The target is a DUF302 domain-containing protein from Acidithiobacillus.

Target sequence: MRRYLYTIGLAALWISPMASANPQSLTRIPSHYSVSITVNRLKQAIVSKGATIFADINFAHGAKLVGMPLRPTQLLIFGNPRLGTQLLESRQTAGLYLPPMKILVWRDAHGQVWVGYRNLQKMVQESGIVGHVRLIRKMQHLLAVFSQQAVGQP

Starting binder sequence: SDREKLIEYFREHGSPRRGEIARKAYAGEINKKELEILAMFFAEIASKYPGASKALRKINAMVDYGEIIDAEELNRILEELYRVLEAA

Backbone model:
């Protein structure tokens, strides 16, 4: 019987599931605005939905203080305690991952401004939290909404 | 002049305020907030005229890098935008 010769497809399964070594969880969308304008629009969108800006970290400013070059790069850390407390009550060490939510805005080497954020399911998995699927899905949707408002059409 | 034509374009296709900001930019009188307003209008123009994308990236860099607004550089950026609009 020559049917075993068609088991070459099983050799393709032998190329086995190499876990991705690179976390391909970064969503990025282009902005028509400068980094500072994009950040201000993000803050307005976030506050308009009742969330709080916990921190605004200007990495390029920090680099300038130590005499090192860095293109504009700015991180917003924000959240809503009504959402985030549920995750922290489940596992306090989740606070190293989610909450809070984080959005990065930066200018690349070609002058394009980007808004980027991570996949929250992967962050929560790293934290050891199980469940809260609808809450995490809601938070992921909010990241997309805020980002699209910030980079929207002029 | 080219300056007068661009200022009028900003008035007619933007607003009286945007026209005045363009005038102030040429005069070296613009502040940081007005530069941001100007950059946002550049983004609107670039959405319609892709040839303005280079000028947009330059004014966005000026917004993010500049502590002091270099009027000569801003005038060159405005002239670059005008040439795109003139050719359109």
């Amino acid at each position: 019987m020559r049917r075993y010769l068609y088991t070459i497809g099983l050799a393709a399964l032998w190329i086995s599931p190499m876990a991705s070594a690179n976390p391909q969880s970064l969503t990025r969308i282009p902005s028509h605005y400068s980094v500072s304008i994009t950040v201000n629009r993000l803050k307005q969108a976030i506050v308009s939905k009742g969330a709080t800006i916990f921190a605004d970290i200007n990495f390029a400013h920090g680099a300038k203080l130590v005499g090192m070059p860095l293109r504009p790069t700015q991180l917003l850390i924000f959240g809503n305690p009504r959402l985030g407390t549920q995750l922290l009550e489940s596992r306090q060490t989740a606070g190293l991952y989610l909450p809070p939510m984080k959005i990065l805005v930066w200018r690349d080497a070609h002058g394009q401004v980007w808004v980027g954020y991570r996949n929250l399911q992967k962050m929560v998995q790293e934290s050891g939290i199980v469940g809260h699927v609808r809450l995490i899905r809601k938070m992921q949707h909010l990241l997309a909404v805020f980002s699209q408002q910030a980079v929207g059409q002029p | 002049s080219d300056r007068e034509k661009l200022i009028e374009y900003f008035r007619e296709h933007g607003s009286p305020r945007r026209g005045e900001i363009a005038r102030k930019a040429y005069a070296g009188e613009i502040n940081k907030k007005e530069l941001e307003i100007l950059a946002m209008f550049f983004a609107e123009i670039a959405s319609k005229y892709p040839g303005a994308s280079k000028a947009l990236r330059k004014i966005n860099a000026m917004v993010d890098y500049g502590e002091i607004i270099d009027a000569e550089e801003l005038n060159r950026i405005l002239e670059e935008l005008y040439r795109v609009l003139e050719a359109a």

All structures and binding effects here were computed rather than measured, and these predictions may be mistaken.

Grafting M40E onto the starting binder, the first baseline, loosened its predicted grip on the target. In the binder's third helix, M40 lay against target Y33 and I37, and the glutamate kept both contacts. Binder N60 lost its side-chain contact with Y33, but the contacts offered little other explanation. The edit was set aside.

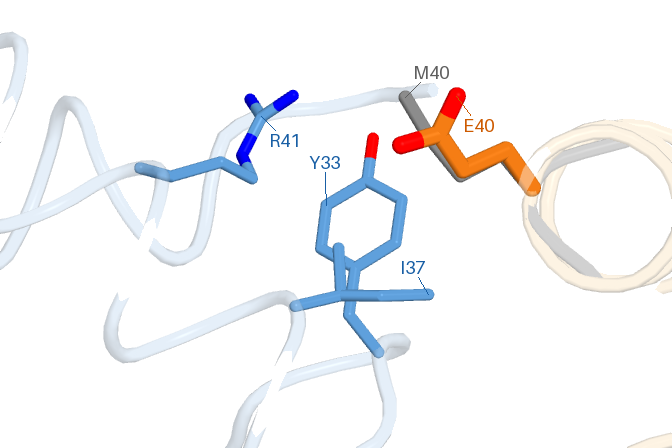
M40E is shown with target Y33, I37 and R41, with the old side chain gray, the new one orange and target residues blue. Throughout, dashed lines are the polar contacts of just the one model drawn; the discussion ignores those that don't recur across predictions.

The A39L variant was predicted to bind far less strongly than the baseline. A39, in the same helix, had only grazed target I37, and with leucine the binder could not be placed reliably on the target. The larger side chain probably had too little room, and alanine stayed.

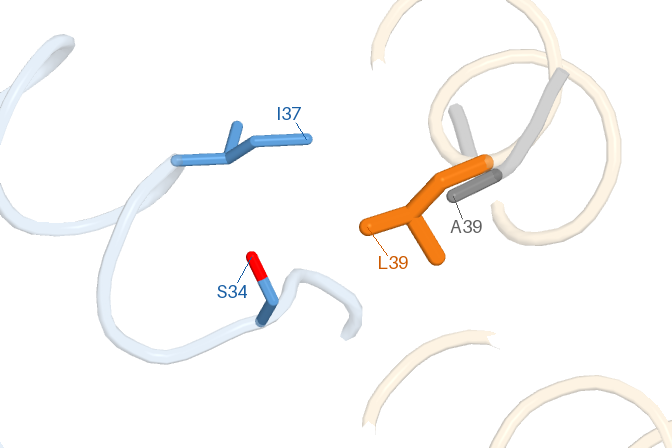
A39L is shown with target S34 and I37.

E67Q left predicted binding about as it was. E67, in a binder loop, formed a salt bridge with target K64, whereas the neutral glutamine only brushed that lysine. The bridge therefore seemed to contribute little, as is common for charge pairs exposed to water. The baseline kept E67.

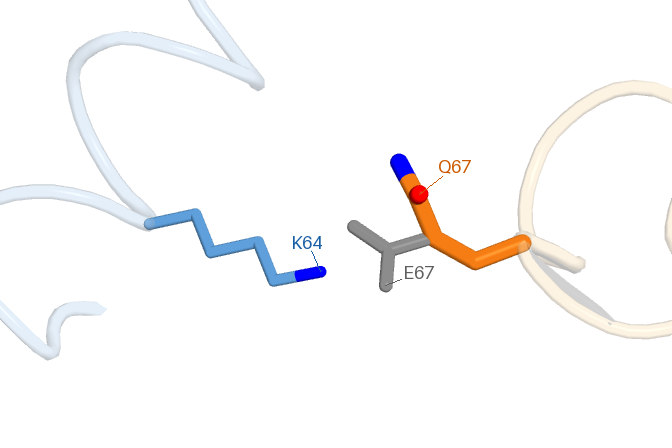
E67Q is shown with target K64.

With E67D, the modelled interaction was essentially undisturbed. Aspartate carries the same charge on a shorter side chain, and it preserved the salt bridge to target K64. Shortening the reach brought no advantage, so the edit was not kept.

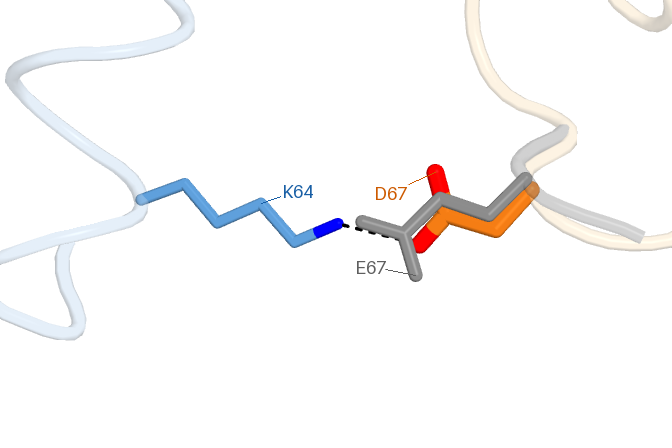
E67D is shown with target K64.

Adding Y65D to the baseline improved its predicted grip. Y65, in the binder's fourth helix, had rested against target P72. The aspartate gave up that contact and formed a salt bridge with R107, on a target strand. Pairing with the arginine's positive charge was apparently worth more than laying a ring against the proline. This variant became the baseline.

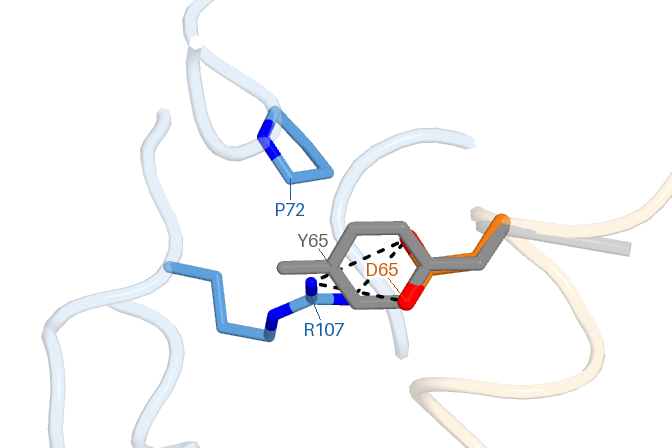
Y65D is shown with target P72 and R107, with the old binder laid onto the new pose.

The N60Y variant was expected to bind far more weakly than the baseline. From the fourth helix, N60 hydrogen-bonded to the backbone of target H32 and S34 and nestled against Y33 and S34. With tyrosine, no dependable binding arrangement emerged. A compact amide can both donate and accept hydrogen bonds along an exposed loop backbone, and a bulky ring probably could neither fit nor replace those bonds. N60 was retained.

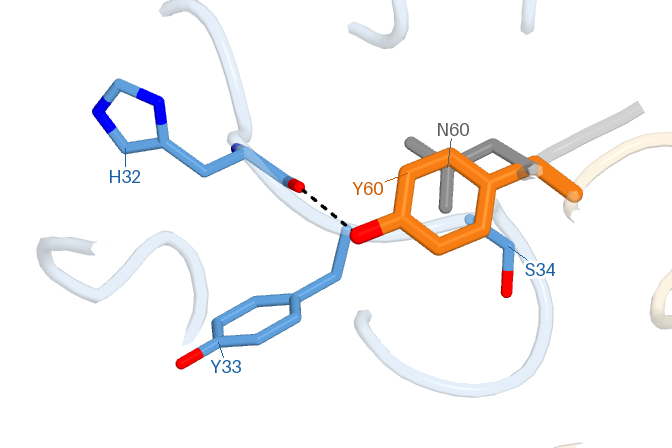
N60Y is shown with target H32, Y33 and S34.

M40F weakened predicted binding sharply. Methionine had touched both Y33 and I37 on the target, while phenylalanine kept Y33, lost I37 and reached P154 instead. The rigid ring may have been unable to settle between its original partners as a more slender side chain could. The edit was dropped.

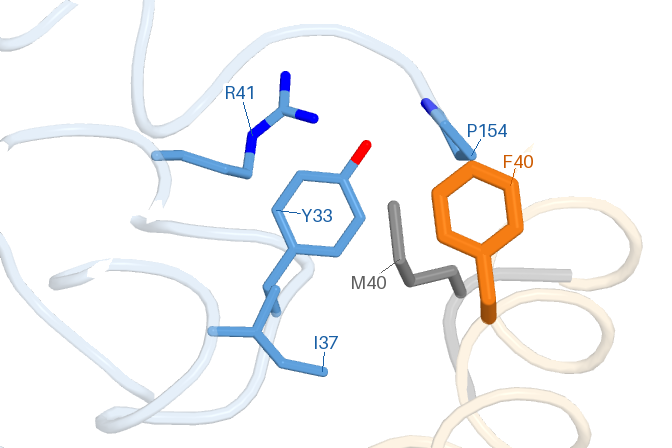
M40F is shown with target Y33, I37, R41 and P154.

With A61P, V63G, D64E and D65S together, the modelled interaction was severely undermined, and no trustworthy complex was obtained. All four lay in the binder's fourth helix. A61 had skimmed target R107, V63 had touched S34, and D65 had bridged to R107. D64 had hydrogen-bonded to the backbone of target V35 and S36 and to the S36 side chain. Proline and glycine tend to destabilize helices, glutamate would shift D64's carboxylate, and serine lacks D65's charge. Any of these could have contributed, and none was kept.

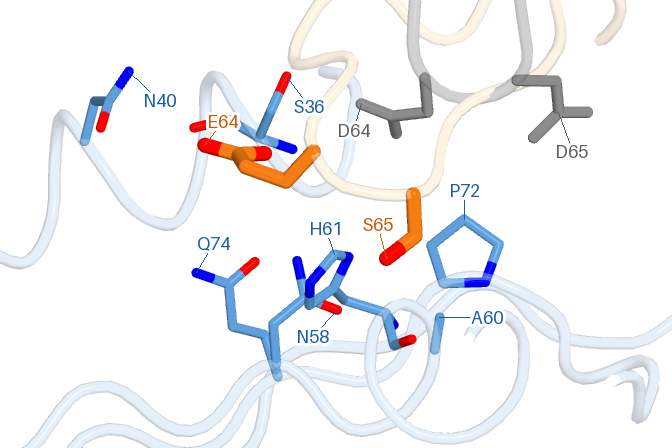
D64E and D65S are shown with target residues including S36, P72 and Q74, with the variant laid onto the earlier design's pose.

Grafting M40E, E44Q, S47M and I68K onto the baseline tightened its predicted grip. In the third helix, S47 had lacked a lasting partner, but methionine reached target H32, Y33, Q153 and P154. E40 kept the contacts with Y33 and I37, Q44 lost the glutamate's contact with P154, and loop position 68 stayed clear of the target. Elsewhere, binder L56 gained contact with H32, and N60 lost contact with Y33.

A long, flexible methionine spanning two target loops was a plausible source of the gain, though no variant isolated it. All four edits entered the baseline, including M40E, which had been unfavorable alone.

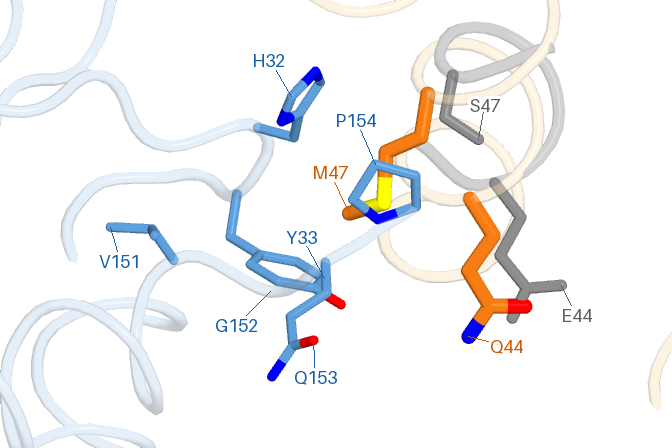
S47M and E44Q are shown with target H32, Y33 and V151 through P154.

The variant combining M47V, L56N, A61E and D65Y was predicted to bind less strongly than the baseline. Of methionine's four target partners, the shorter V47 kept only H32. Y65 lay against target P72 and R107 but could not form the salt bridge. N56 replaced leucine's contact with H32 by a hydrogen bond to its backbone, E61 only grazed R107, as alanine had, and binder V63 gained contact with I37. The losses at 47 and 65 probably outweighed the new contacts, although their shares could not be separated. The baseline stood.

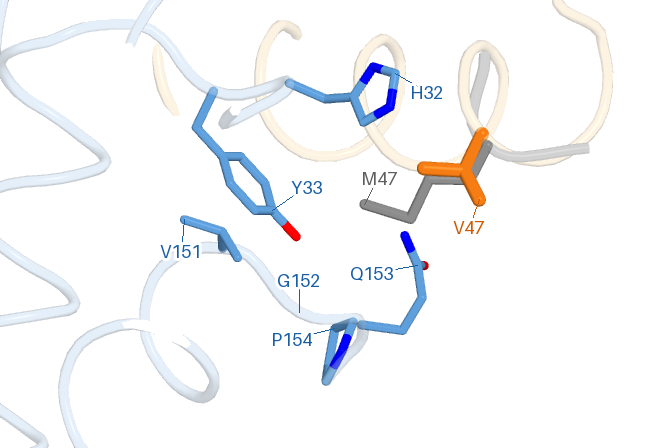
M47V is shown with target H32, Y33 and V151 through P154.

D65N weakened predicted binding greatly. Asparagine is nearly the same size and shape as aspartate but uncharged, and it lost the salt bridge to target R107 without finding another steady partner. Binder N60 regained contact with Y33, which did not compensate. Such a small chemical change was good evidence that the negative charge mattered here, and D65 stayed.

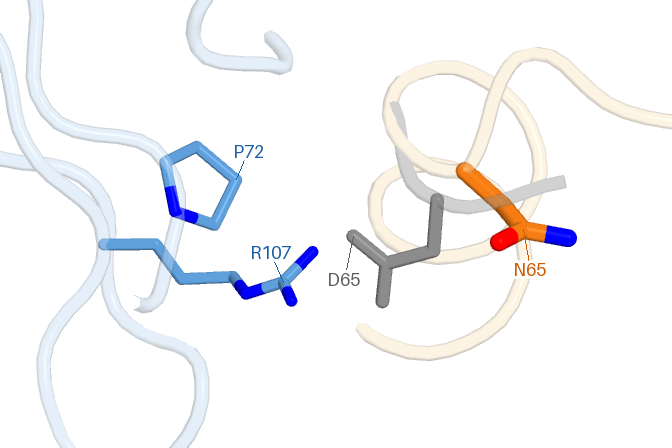
D65N is shown with target P72 and R107.

With A46I, M47S, V63S and D64G, the modelled interaction was badly undermined, leaving the binder without a convincing placement. Isoleucine added bulk in the third helix, where A46 had just reached target H32. The other edits removed M47's long side chain, V63's nonpolar contact with target S34, and the D64 carboxylate that bonded to V35 and S36. With both interface helices altered, no single edit could be blamed, and all were discarded.

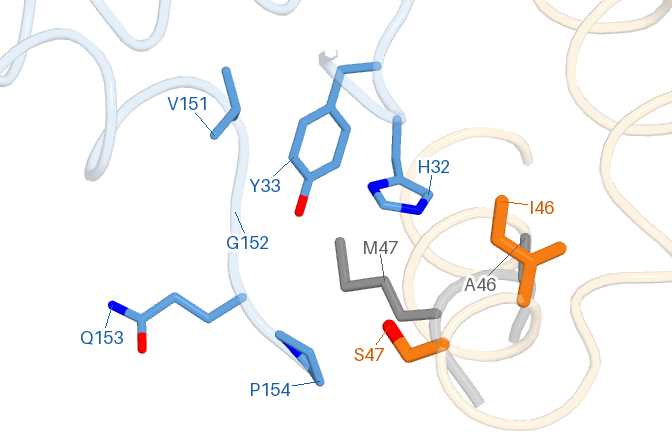
M47S and A46I are shown with target H32, Y33 and V151 through P154, with the variant laid onto the earlier design's pose.

Adding E40Q, A61E, D65E and E67K to the baseline loosened its predicted grip considerably. Q40 still touched target Y33 and I37, and E61 rested against R107 more fully than alanine had. However, E65 lost the salt bridge to R107, K67 lost the one to target K64, and binder M47 slipped off Y33. Since E65 retained a negative charge, its lost bridge suggested that side-chain length mattered too, though the accompanying edits left this uncertain. None was carried forward.

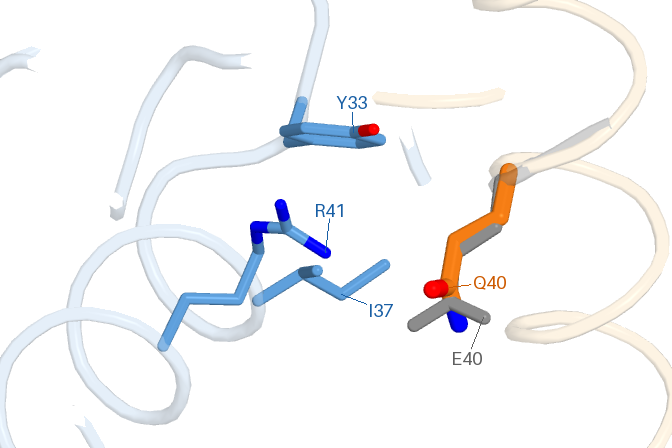
E40Q is shown with target Y33, I37 and R41.

The R57M variant was expected to bind about as strongly as the baseline. R57, in the fourth helix, lay against target G111. Methionine kept that contact and added Q112, while binder N60 again touched Y33. The positive charge seemed dispensable, and the extra contacts brought no clear benefit, so R57 remained.

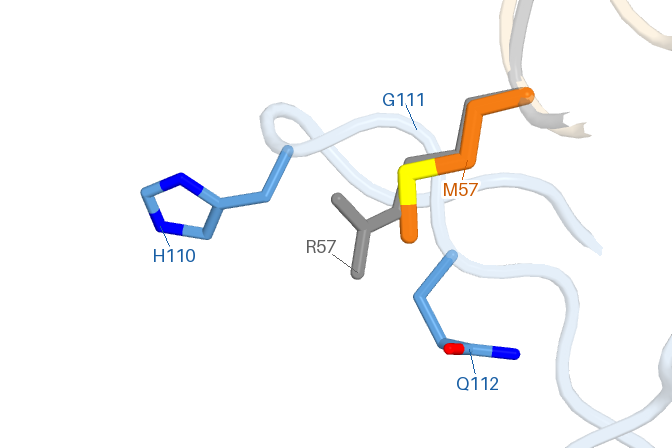
R57M is shown with target H110, G111 and Q112.

L56A strengthened predicted binding. The leucine had touched target H32, whereas alanine made no lasting contact with the target. Binder A46 now met H32 instead, while binder E36 lost contact with I37 and D64 with S34. Removing bulk may have let H32 settle closer to the third helix, but the contacts did not fully explain the gain. This variant became the baseline.

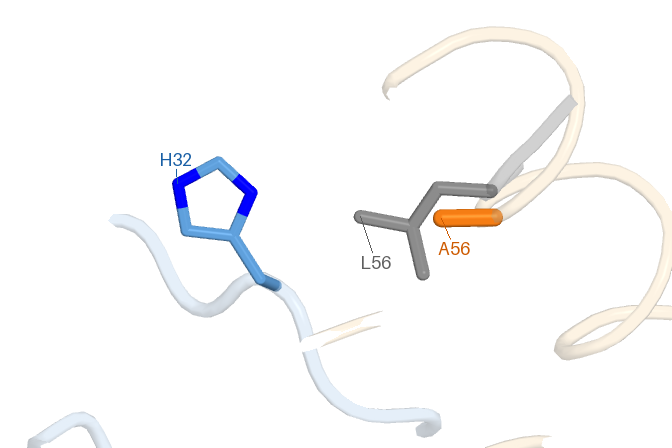
L56A is shown with target H32.

With E40I, the modelled interaction was largely undisturbed. Isoleucine touched target Y33 and I37 just as glutamate had, and binder E36 regained contact with I37. A nonpolar side chain might seem the natural match for these partners, yet nonpolar character alone was apparently not enough to help. The baseline kept E40.

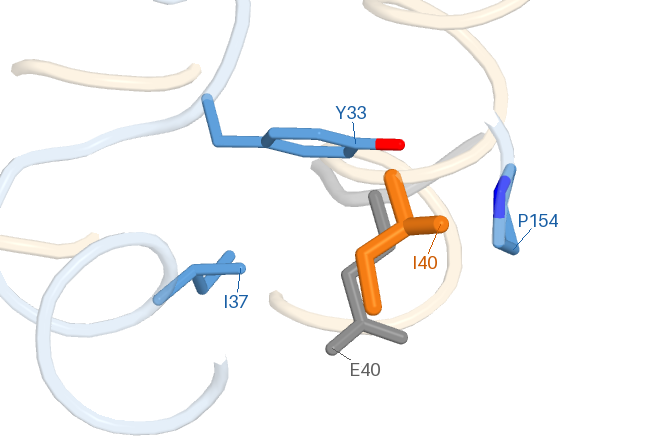
E40I is shown with target Y33, I37 and P154.

Grafting E67R onto the baseline left its predicted grip about the same. Reversing the charge removed the salt bridge to target K64, and the arginine found no regular partner, while binder D64 regained contact with S34. As with E67Q, losing this bridge cost little. The edit was not adopted.

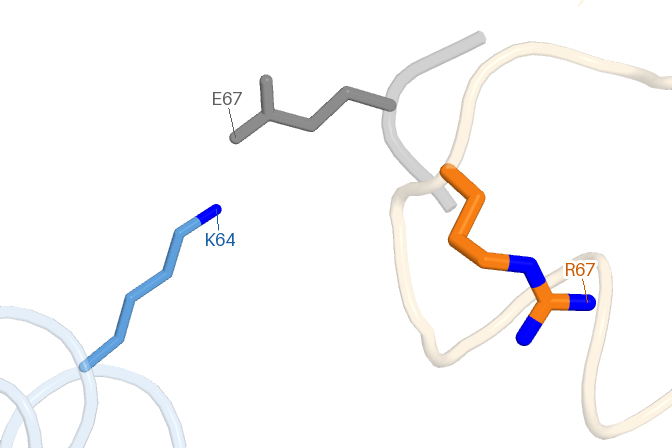
E67R is shown with target K64.

The best design overall was the baseline established by L56A, carrying M40E, E44Q, S47M, L56A, Y65D and I68K. It was predicted to bind far better than the starting binder, with a confidently modelled interface.

Final binder sequence: SDREKLIEYFREHGSPRRGEIARKAYAGEINKKELEILAEFFAQIAMKYPGASKAARKINAMVDDGEKIDAEELNRILEELYRVLEAA

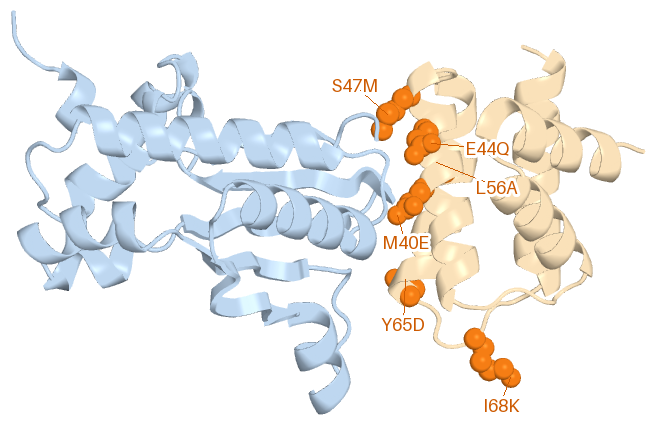
The whole final complex is shown with the target pale blue, the binder pale orange and the side chains that differ from the start as orange spheres.

On this target, the predictions favored short, well-placed polar side chains along the binder's fourth helix. N60 supplied an amide for the backbone of target H32 and S34, and D65 supplied a carboxylate for R107, where neutral replacements fared poorly. D64 bonded to target V35 and S36 and appeared worth preserving, although it was only ever changed alongside other residues.

Along the third helix, the predictions favored a long, flexible methionine at 47, reaching target H32, Y33 and the C-terminal loop, with the caveat that it was never tested alone. Alanines at binder 43 and 46 sat against H32, and alanine was preferred to leucine at nearby 56. At 40, facing target Y33 and I37, methionine outperformed glutamate in the starting design, and isoleucine later only matched glutamate. Binder positions 57 and 67 tolerated losing their charge.

The changes to avoid, according to the predictions, were added bulk at binder 39, an aromatic ring at 40 or 60, loss of the aspartate at 65, and probably proline or glycine in the stretch of the fourth helix that met the target.